The target was a DUF1330 domain-containing protein from Pseudomonadota: MAGRAQGYLISNFTVTDPELMTQYSQLAGPLAESYGGEVVVAVSDLATVEGQAQSTLIVIRFPSLAKAEAFYQDPAYAPVRDLRVKATTGGFLALVPSLPIIP

The starting design was a 92-residue minibinder: SSSYVISKDAKLKILNMDLEIKDGKVFVKKKDGTEKELSSFQTKFLVPTIAATIKKNGELDGVKLKQESPNKLIFKKDDKVLVFENGKFVKN

The two are predicted to dock like this:
Amino acid sequence: MAGRAQGYLISNFTVTDPELMTQYSQLAGPLAESYGGEVVVAVSDLATVEGQAQSTLIVIRFPSLAKAEAFYQDPAYAPVRDLRVKATTGGFLALVPSLPIIP
Amino acid sequence: SSSYVISKDAKLKILNMDLEIKDGKVFVKKKDGTEKELSSFQTKFLVPTIAATIKKNGELDGVKLKQESPNKLIFKKDDKVLVFENGKFVKN
Repeated sequence: MAGRAQGYLISNFTVTDPELMTQYSQLAGPLAESYGGEVVVAVSDLATVEGQAQSTLIVIRFPSLAKAEAFYQDPAYAPVRDLRVKATTGGFLALVPSLPIIP
Repeated sequence: SSSYVISKDAKLKILNMDLEIKDGKVFVKKKDGTEKELSSFQTKFLVPTIAATIKKNGELDGVKLKQESPNKLIFKKDDKVLVFENGKFVKN
């Protein structure tokens, strides 16, 4: 019953081109899902209580950090990523492991 | 107040997409005339973008938005009402 660390893609940005962001979503969604991705946070009006952040926060959970990395590094993602970069401003995208879940 | 009638079906042209919401499921009409059902993942990814656009512009393609609670959005167009709650469009 060893715990396994999950992988997370954490993305914070402000959408500047909603039509282009929609195209991104239609292409990125199936690809991320094929790596076991699951959206666990999706807000468009992030309540930033301290510090500075962009208005949108997306968190996608993957079965492992390796799966999140494989999604991001998939050659099919490169042109799709370009759509997101063009459609958004500010913020960040990070791939991080969770702490392991140990019963 | 929670006095509203949830629309069974809706067809929307929004953000250059032809969307159909039917029985809580979302379909996108492709250029070749076929429809593709969006997965739960795709729906959860798409709806925040639509919501942000409506909030910024006041409305989008005749669709208005009310944030009822952190996890509940109400979309209105004409007399049609769609409820997106806990990551999913509510049936009925």

The site combined a helical stretch of the target, from P18 to E33, with strand residues including V39, A42, I58 and I60. The binder's first helix supplied most of the contacts: F41 and F45 reached the hydrophobic surface between the target's helical stretch and strands, with K44, L46, P48 and T49 alongside. Binder S39 hydrogen-bonded to target E33, and binder K55 formed a salt bridge with target D45.

All structures and outcomes here are computed predictions, so experiments might tell a different story. Each trial made one replacement in the template, meaning the best design up to that point, and was compared with it.

## Trial 1: A52S

A52S, in the binder's first helix, was predicted to be neutral. Alanine only grazed target S44, and serine did the same, with no hydrogen bond to the target from its new hydroxyl. Binder L15 picked up a contact with target E19, but the starting design remained the template.

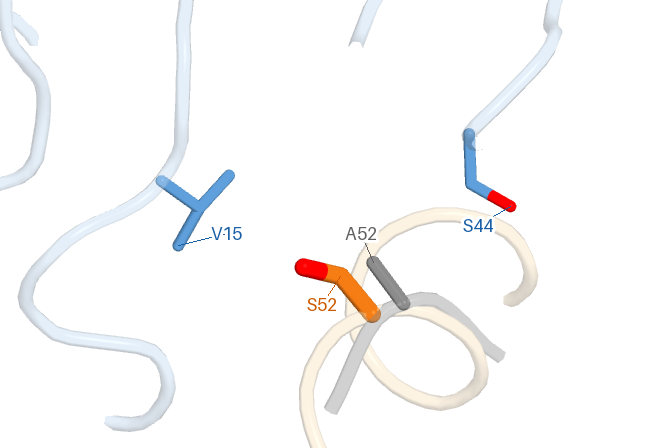
A52S near target V15 and S44, with the old side chain in gray, the new one in orange and target residues in blue. Dashes in these pictures mark polar contacts in a single prediction; the discussion ignores those that don't recur across predictions.

## Trial 2: A51Q

Predicted affinity fell with A51Q, one position earlier in the helix. This alanine also lay just within reach of target S44. The glutamine variant could not be placed reliably, so its contacts offered no explanation, though a longer side chain may have been hard to accommodate.

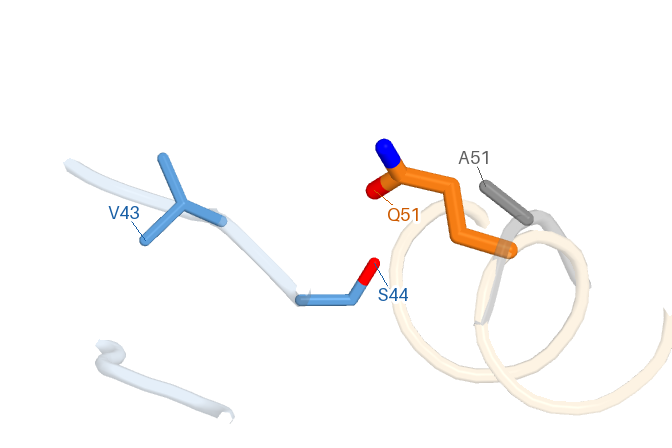
A51Q beside target V43 and S44.

## Trial 3: F41H

The predicted effect of F41H was negative. In the template, this helical phenylalanine rested against target G29, A32, V39 and I60. Histidine gave no dependable bound structure, but a smaller, more polar ring was plausibly a poor match for that nonpolar patch.

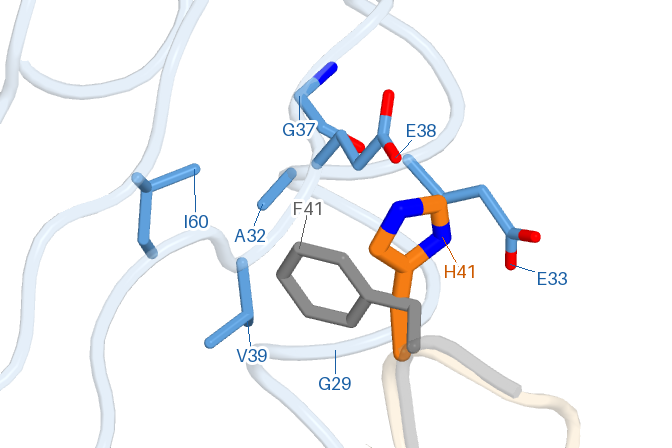
F41H among target residues including G29, A32, V39 and I60.

## Trial 4: F41V

With F41V, the modelled interaction got weaker, and the binder's placement was again uncertain. Valine is hydrophobic but short, and its branched beta carbon is unfavorable in helices. Together with the histidine result, this suggested that the position needed both reach and a nonpolar surface. F41 stayed.

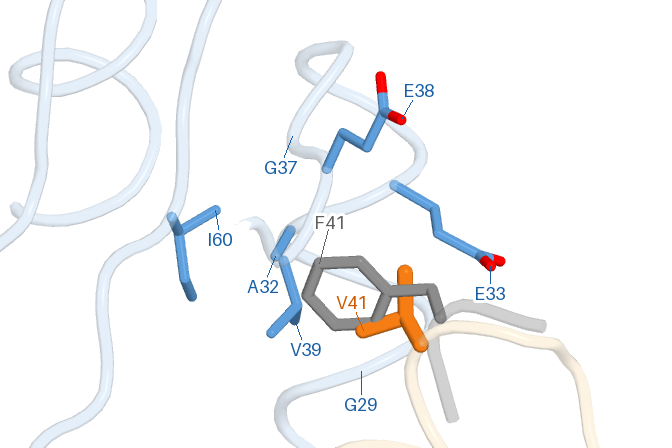
F41V with the target patch around G29, A32, V39 and I60.

## Trial 5: A52R

A52R was predicted to be deleterious. It put a long, positively charged side chain where alanine had brushed target S44, and no trustworthy complex emerged. Since serine had been tolerated, arginine's length or charge may have been the problem.

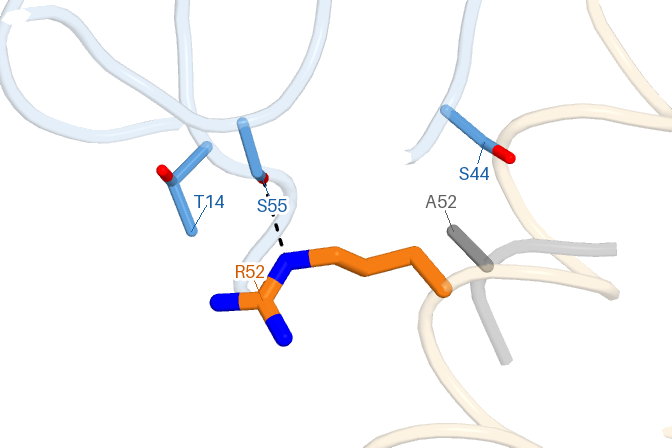
A52R near target T14, S44 and S55.

## Trial 6: N16R

N16R, in a binder loop, left predicted affinity about the same. Asparagine had hardly reached target E19, whereas arginine lay against it and formed a salt bridge. Meanwhile, binder L46 lost its contact with target T22. The changes may have cancelled, or the charge pair may have been worth little in competition with water. The template kept N16.

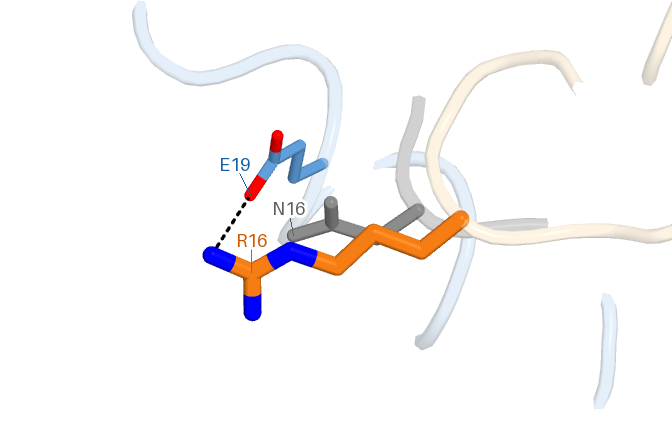
N16R and target E19.

## Trial 7: K36I

The predicted effect of K36I, in the binder's fourth strand, was neutral. Neither lysine nor isoleucine made a lasting contact with the target, which probably explained why exchanging a charge for a hydrophobic group mattered so little. The replacement was not kept.

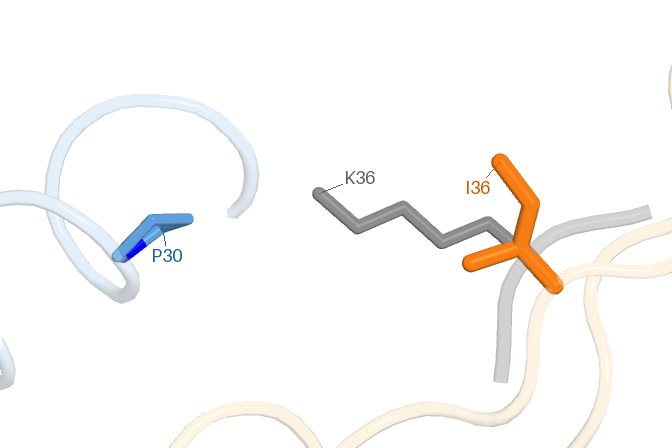
K36I shown with target P30.

## Trial 8: A52H

A52H made no appreciable difference to the modelled interaction and was not carried forward. Histidine skimmed target T14, V15 and S55 as well as S44, without settling firmly against any of them. Position 52 could therefore apparently take some bulk, making size alone an unlikely explanation for the arginine result.

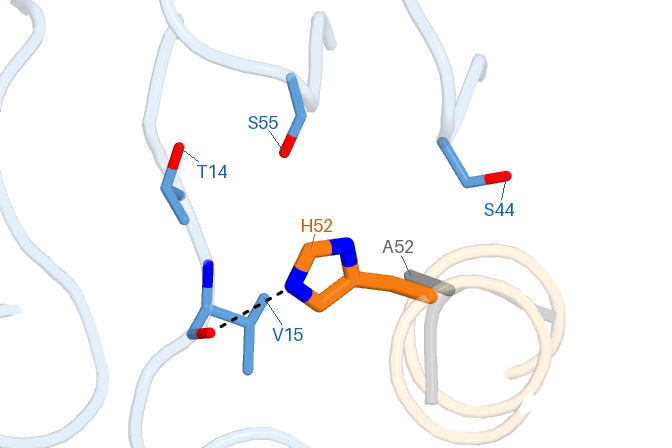
A52H near target T14, V15, S44 and S55.

## Trial 9: A51I

Predicted affinity fell for A51I. Alanine's glancing contact with target S44 gave way to a complex too uncertain to interpret. Polar glutamine and nonpolar isoleucine had now both fared poorly here, which pointed to added size as a possible shared cause.

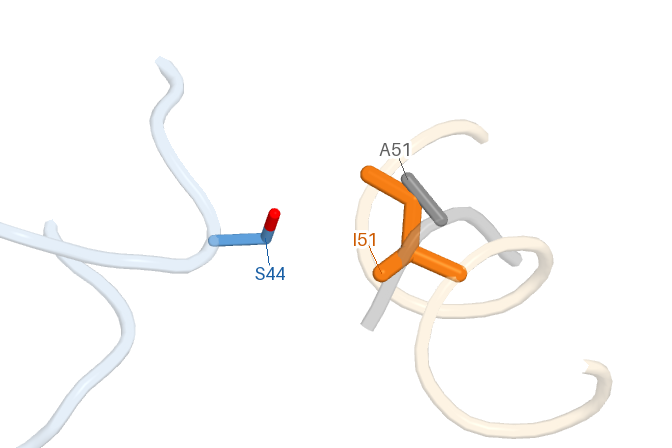
A51I beside target S44.

## Trial 10: S39N

S39N had a negative predicted effect. The serine sat in the loop just before the binder's first helix and hydrogen-bonded to target E33. Asparagine can also donate hydrogen bonds, but from farther along its side chain. That geometry may have suited the site less well, although there was no reliable bound structure to check.

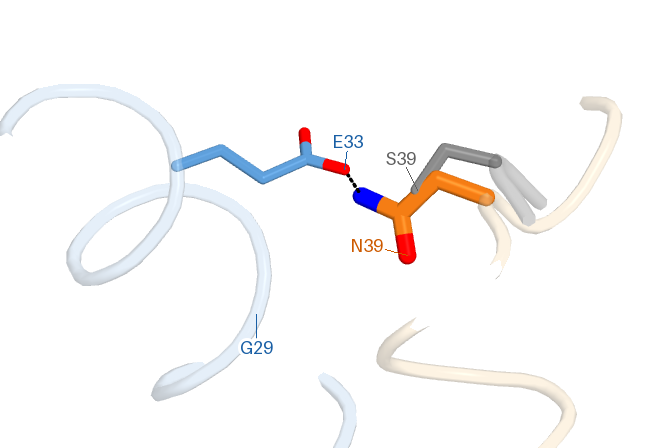
S39N with target G29 and E33.

## Trial 11: N16H

N16H was predicted to be neutral. Histidine turned the loop residue's marginal contact with target E19 into close packing and a hydrogen bond, while binder L46 lost touch with target T22. As with arginine, closer engagement of E19 came with a loss elsewhere and no net gain. The template was still the starting design.

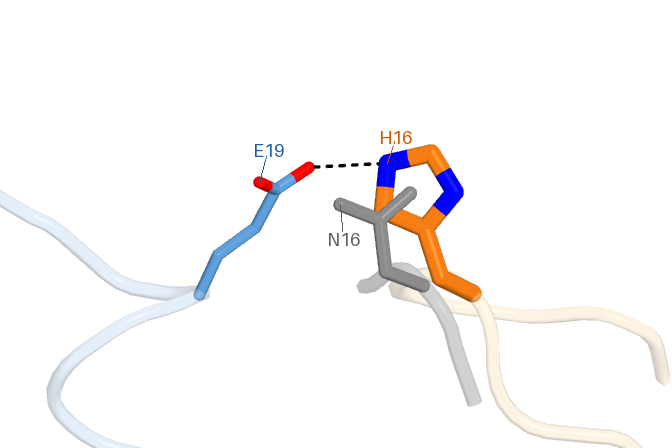
N16H and target E19.

## Trial 12: F45I

Predicted affinity rose with F45I, and this variant became the template. The helical phenylalanine had contacted target S25 and I58; isoleucine kept both and added V39. Binder L15 also gained target E19, though that contact had appeared with A52S without benefit. A likelier explanation was that the compact, branched side chain fitted better against the target's aliphatic strand residues.

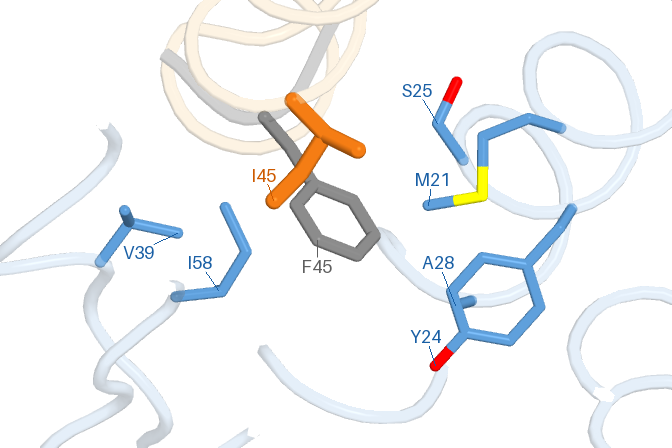
F45I among target residues including S25, V39 and I58.

## Trial 13: M17L

M17L, in the binder's second strand, was predicted to be beneficial and joined F45I in the template. Both methionine and leucine lay against target T22, so the direct contact did not explain the gain. Elsewhere, binder L15 reached T22 and binder K44 formed a hydrogen bond to the backbone of target V39. The less flexible leucine may have helped the binder seat itself.

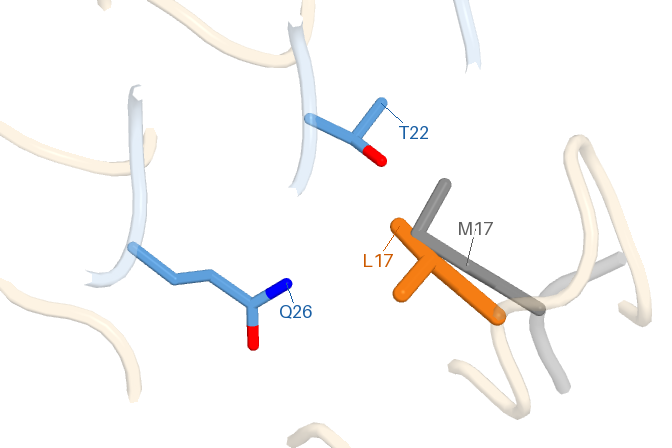
M17L near target T22 and Q26.

## Trial 14: P48V

The modelled interaction got stronger with P48V, which was added to the template. Proline had contacted target A42, while valine covered A42, V43 and S44. Binder K55 also gained a hydrogen bond to target S44 and packing against D45. Broader coverage probably helped, as might restoring the backbone NH that proline denies a helix.

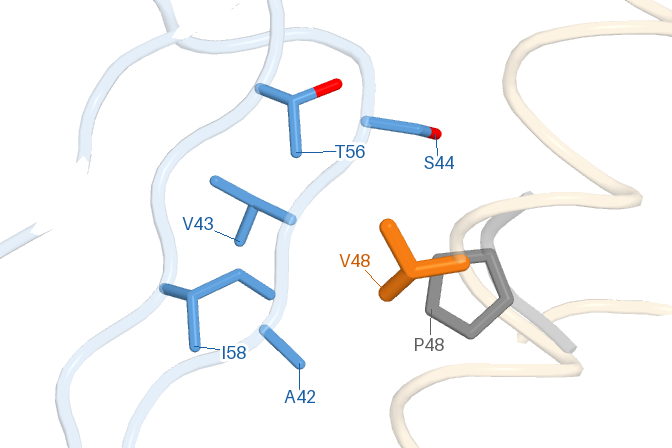
P48V with target A42, V43, S44, T56 and I58.

## Trial 15: F41D

Predicted affinity fell sharply with F41D. In this template, phenylalanine contacted target G29, A32, E33, G37, V39 and I60. Aspartate lay against E33, E38 and V39, bringing its negative charge close to that of E33, and binder I45 lost target I58.

A hydrogen bond from the aspartate to the target's V39 backbone, and a new contact between binder Q42 and target P30, did not make up the difference. Lost hydrophobic burial and charge repulsion were the likely costs, and F41 was retained.

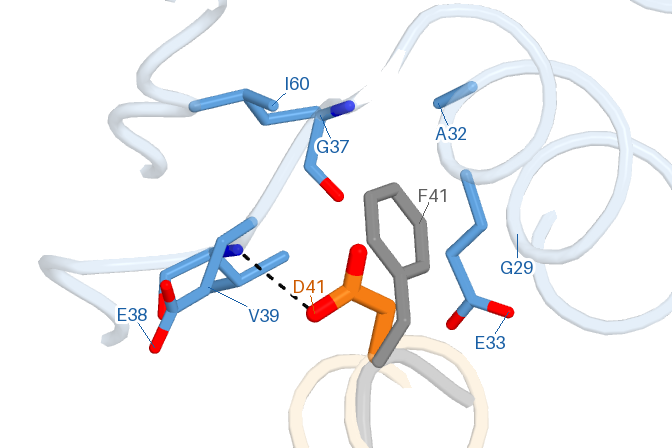
F41D among target residues including E33, E38, V39 and I60.

## Trial 16: S39N

S39N, now made in the updated template, was again predicted to be deleterious. This time the complex could be interpreted, and asparagine preserved the hydrogen bond to target E33. However, binder F41 traded target E33 for A28, and binder I45 lost target V39. The larger residue seemed to keep the bond at the expense of neighboring packing, so serine stayed.

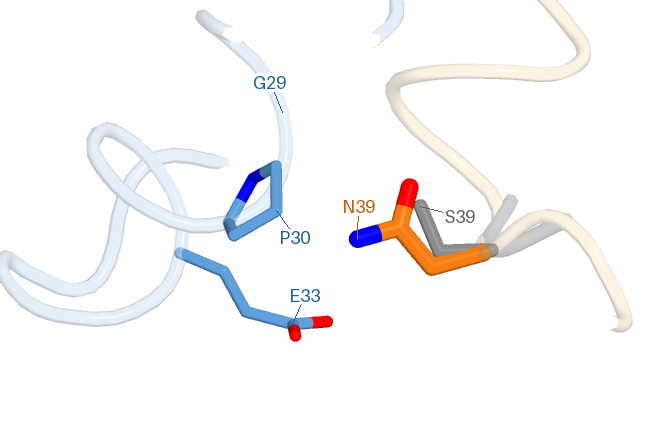
S39N near target G29, P30 and E33.

## Trial 17: K44A

K44A, in the binder's first helix, weakened the modelled interaction and was not kept. Alanine still touched target V39, but lysine's hydrogen bond to that residue's backbone was gone. Losing this polar link to the target strand was the simplest explanation.

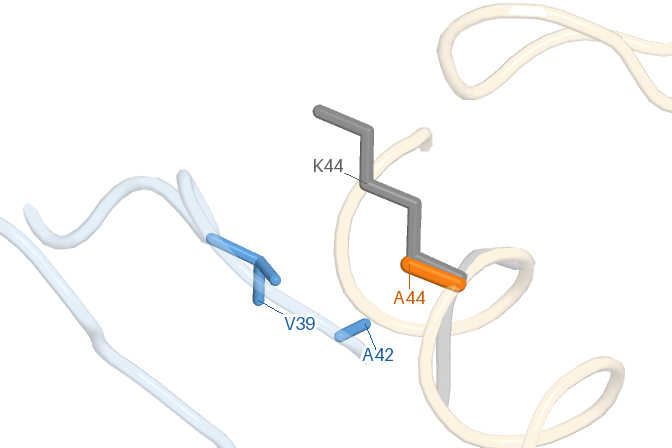
K44A beside target V39 and A42.

## The resulting design

The best design came from trial 14 and carried F45I, M17L and P48V. Its interface was modelled with confidence, and the combined predicted effect relative to the start was strongly positive.

Its sequence was: SSSYVISKDAKLKILNLDLEIKDGKVFVKKKDGTEKELSSFQTKILVVTIAATIKKNGELDGVKLKQESPNKLIFKKDDKVLVFENGKFVKN

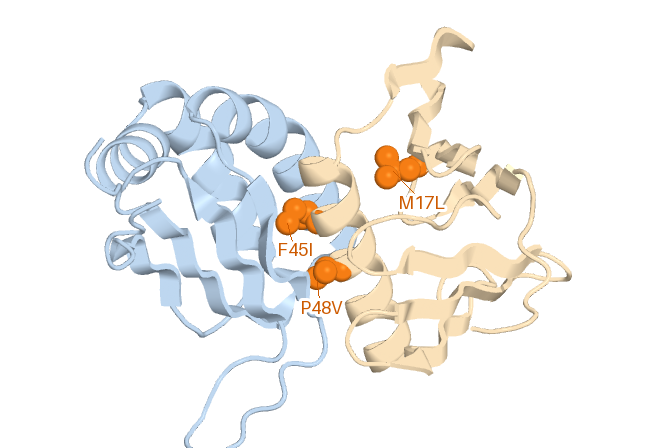
The whole final complex, with the target in pale blue, the binder in pale orange and the side chains from M17L, F45I and P48V as orange spheres.

## What this target wants from a binder

The predictions favored a helix with hydrophobic side chains shaped to the surface between the target's helical stretch and strands. Binder position 41 did best with a large nonpolar ring reaching target A32, V39 and I60. Branched aliphatic residues were preferred farther along: isoleucine at 45, against target S25, V39 and I58, and valine at 48, against target A42 to S44. Leucine was favored over methionine at binder 17, facing target T22. Binder L15, L46 and T49 also covered the target's P18 to T22 region, but were never varied.

Among polar contacts, the predictions favored a small hydrogen-bond donor, serine, at binder 39 for target E33, and lysine at 44 for the target's V39 backbone. In the final model, binder K55 engaged target S44 and D45, and binder Q42 bonded to the backbone of target Q26, though neither was tested by replacement.

The changes to avoid, by these predictions, were smaller or more polar residues at binder 41, especially an acid beside target E33, along with larger residues at 51, arginine at 52, asparagine at 39 and alanine at 44. Extra contacts from binder positions 16 and 52 brought no predicted benefit, whereas every gain came from exchanging one nonpolar side chain already at the interface for another.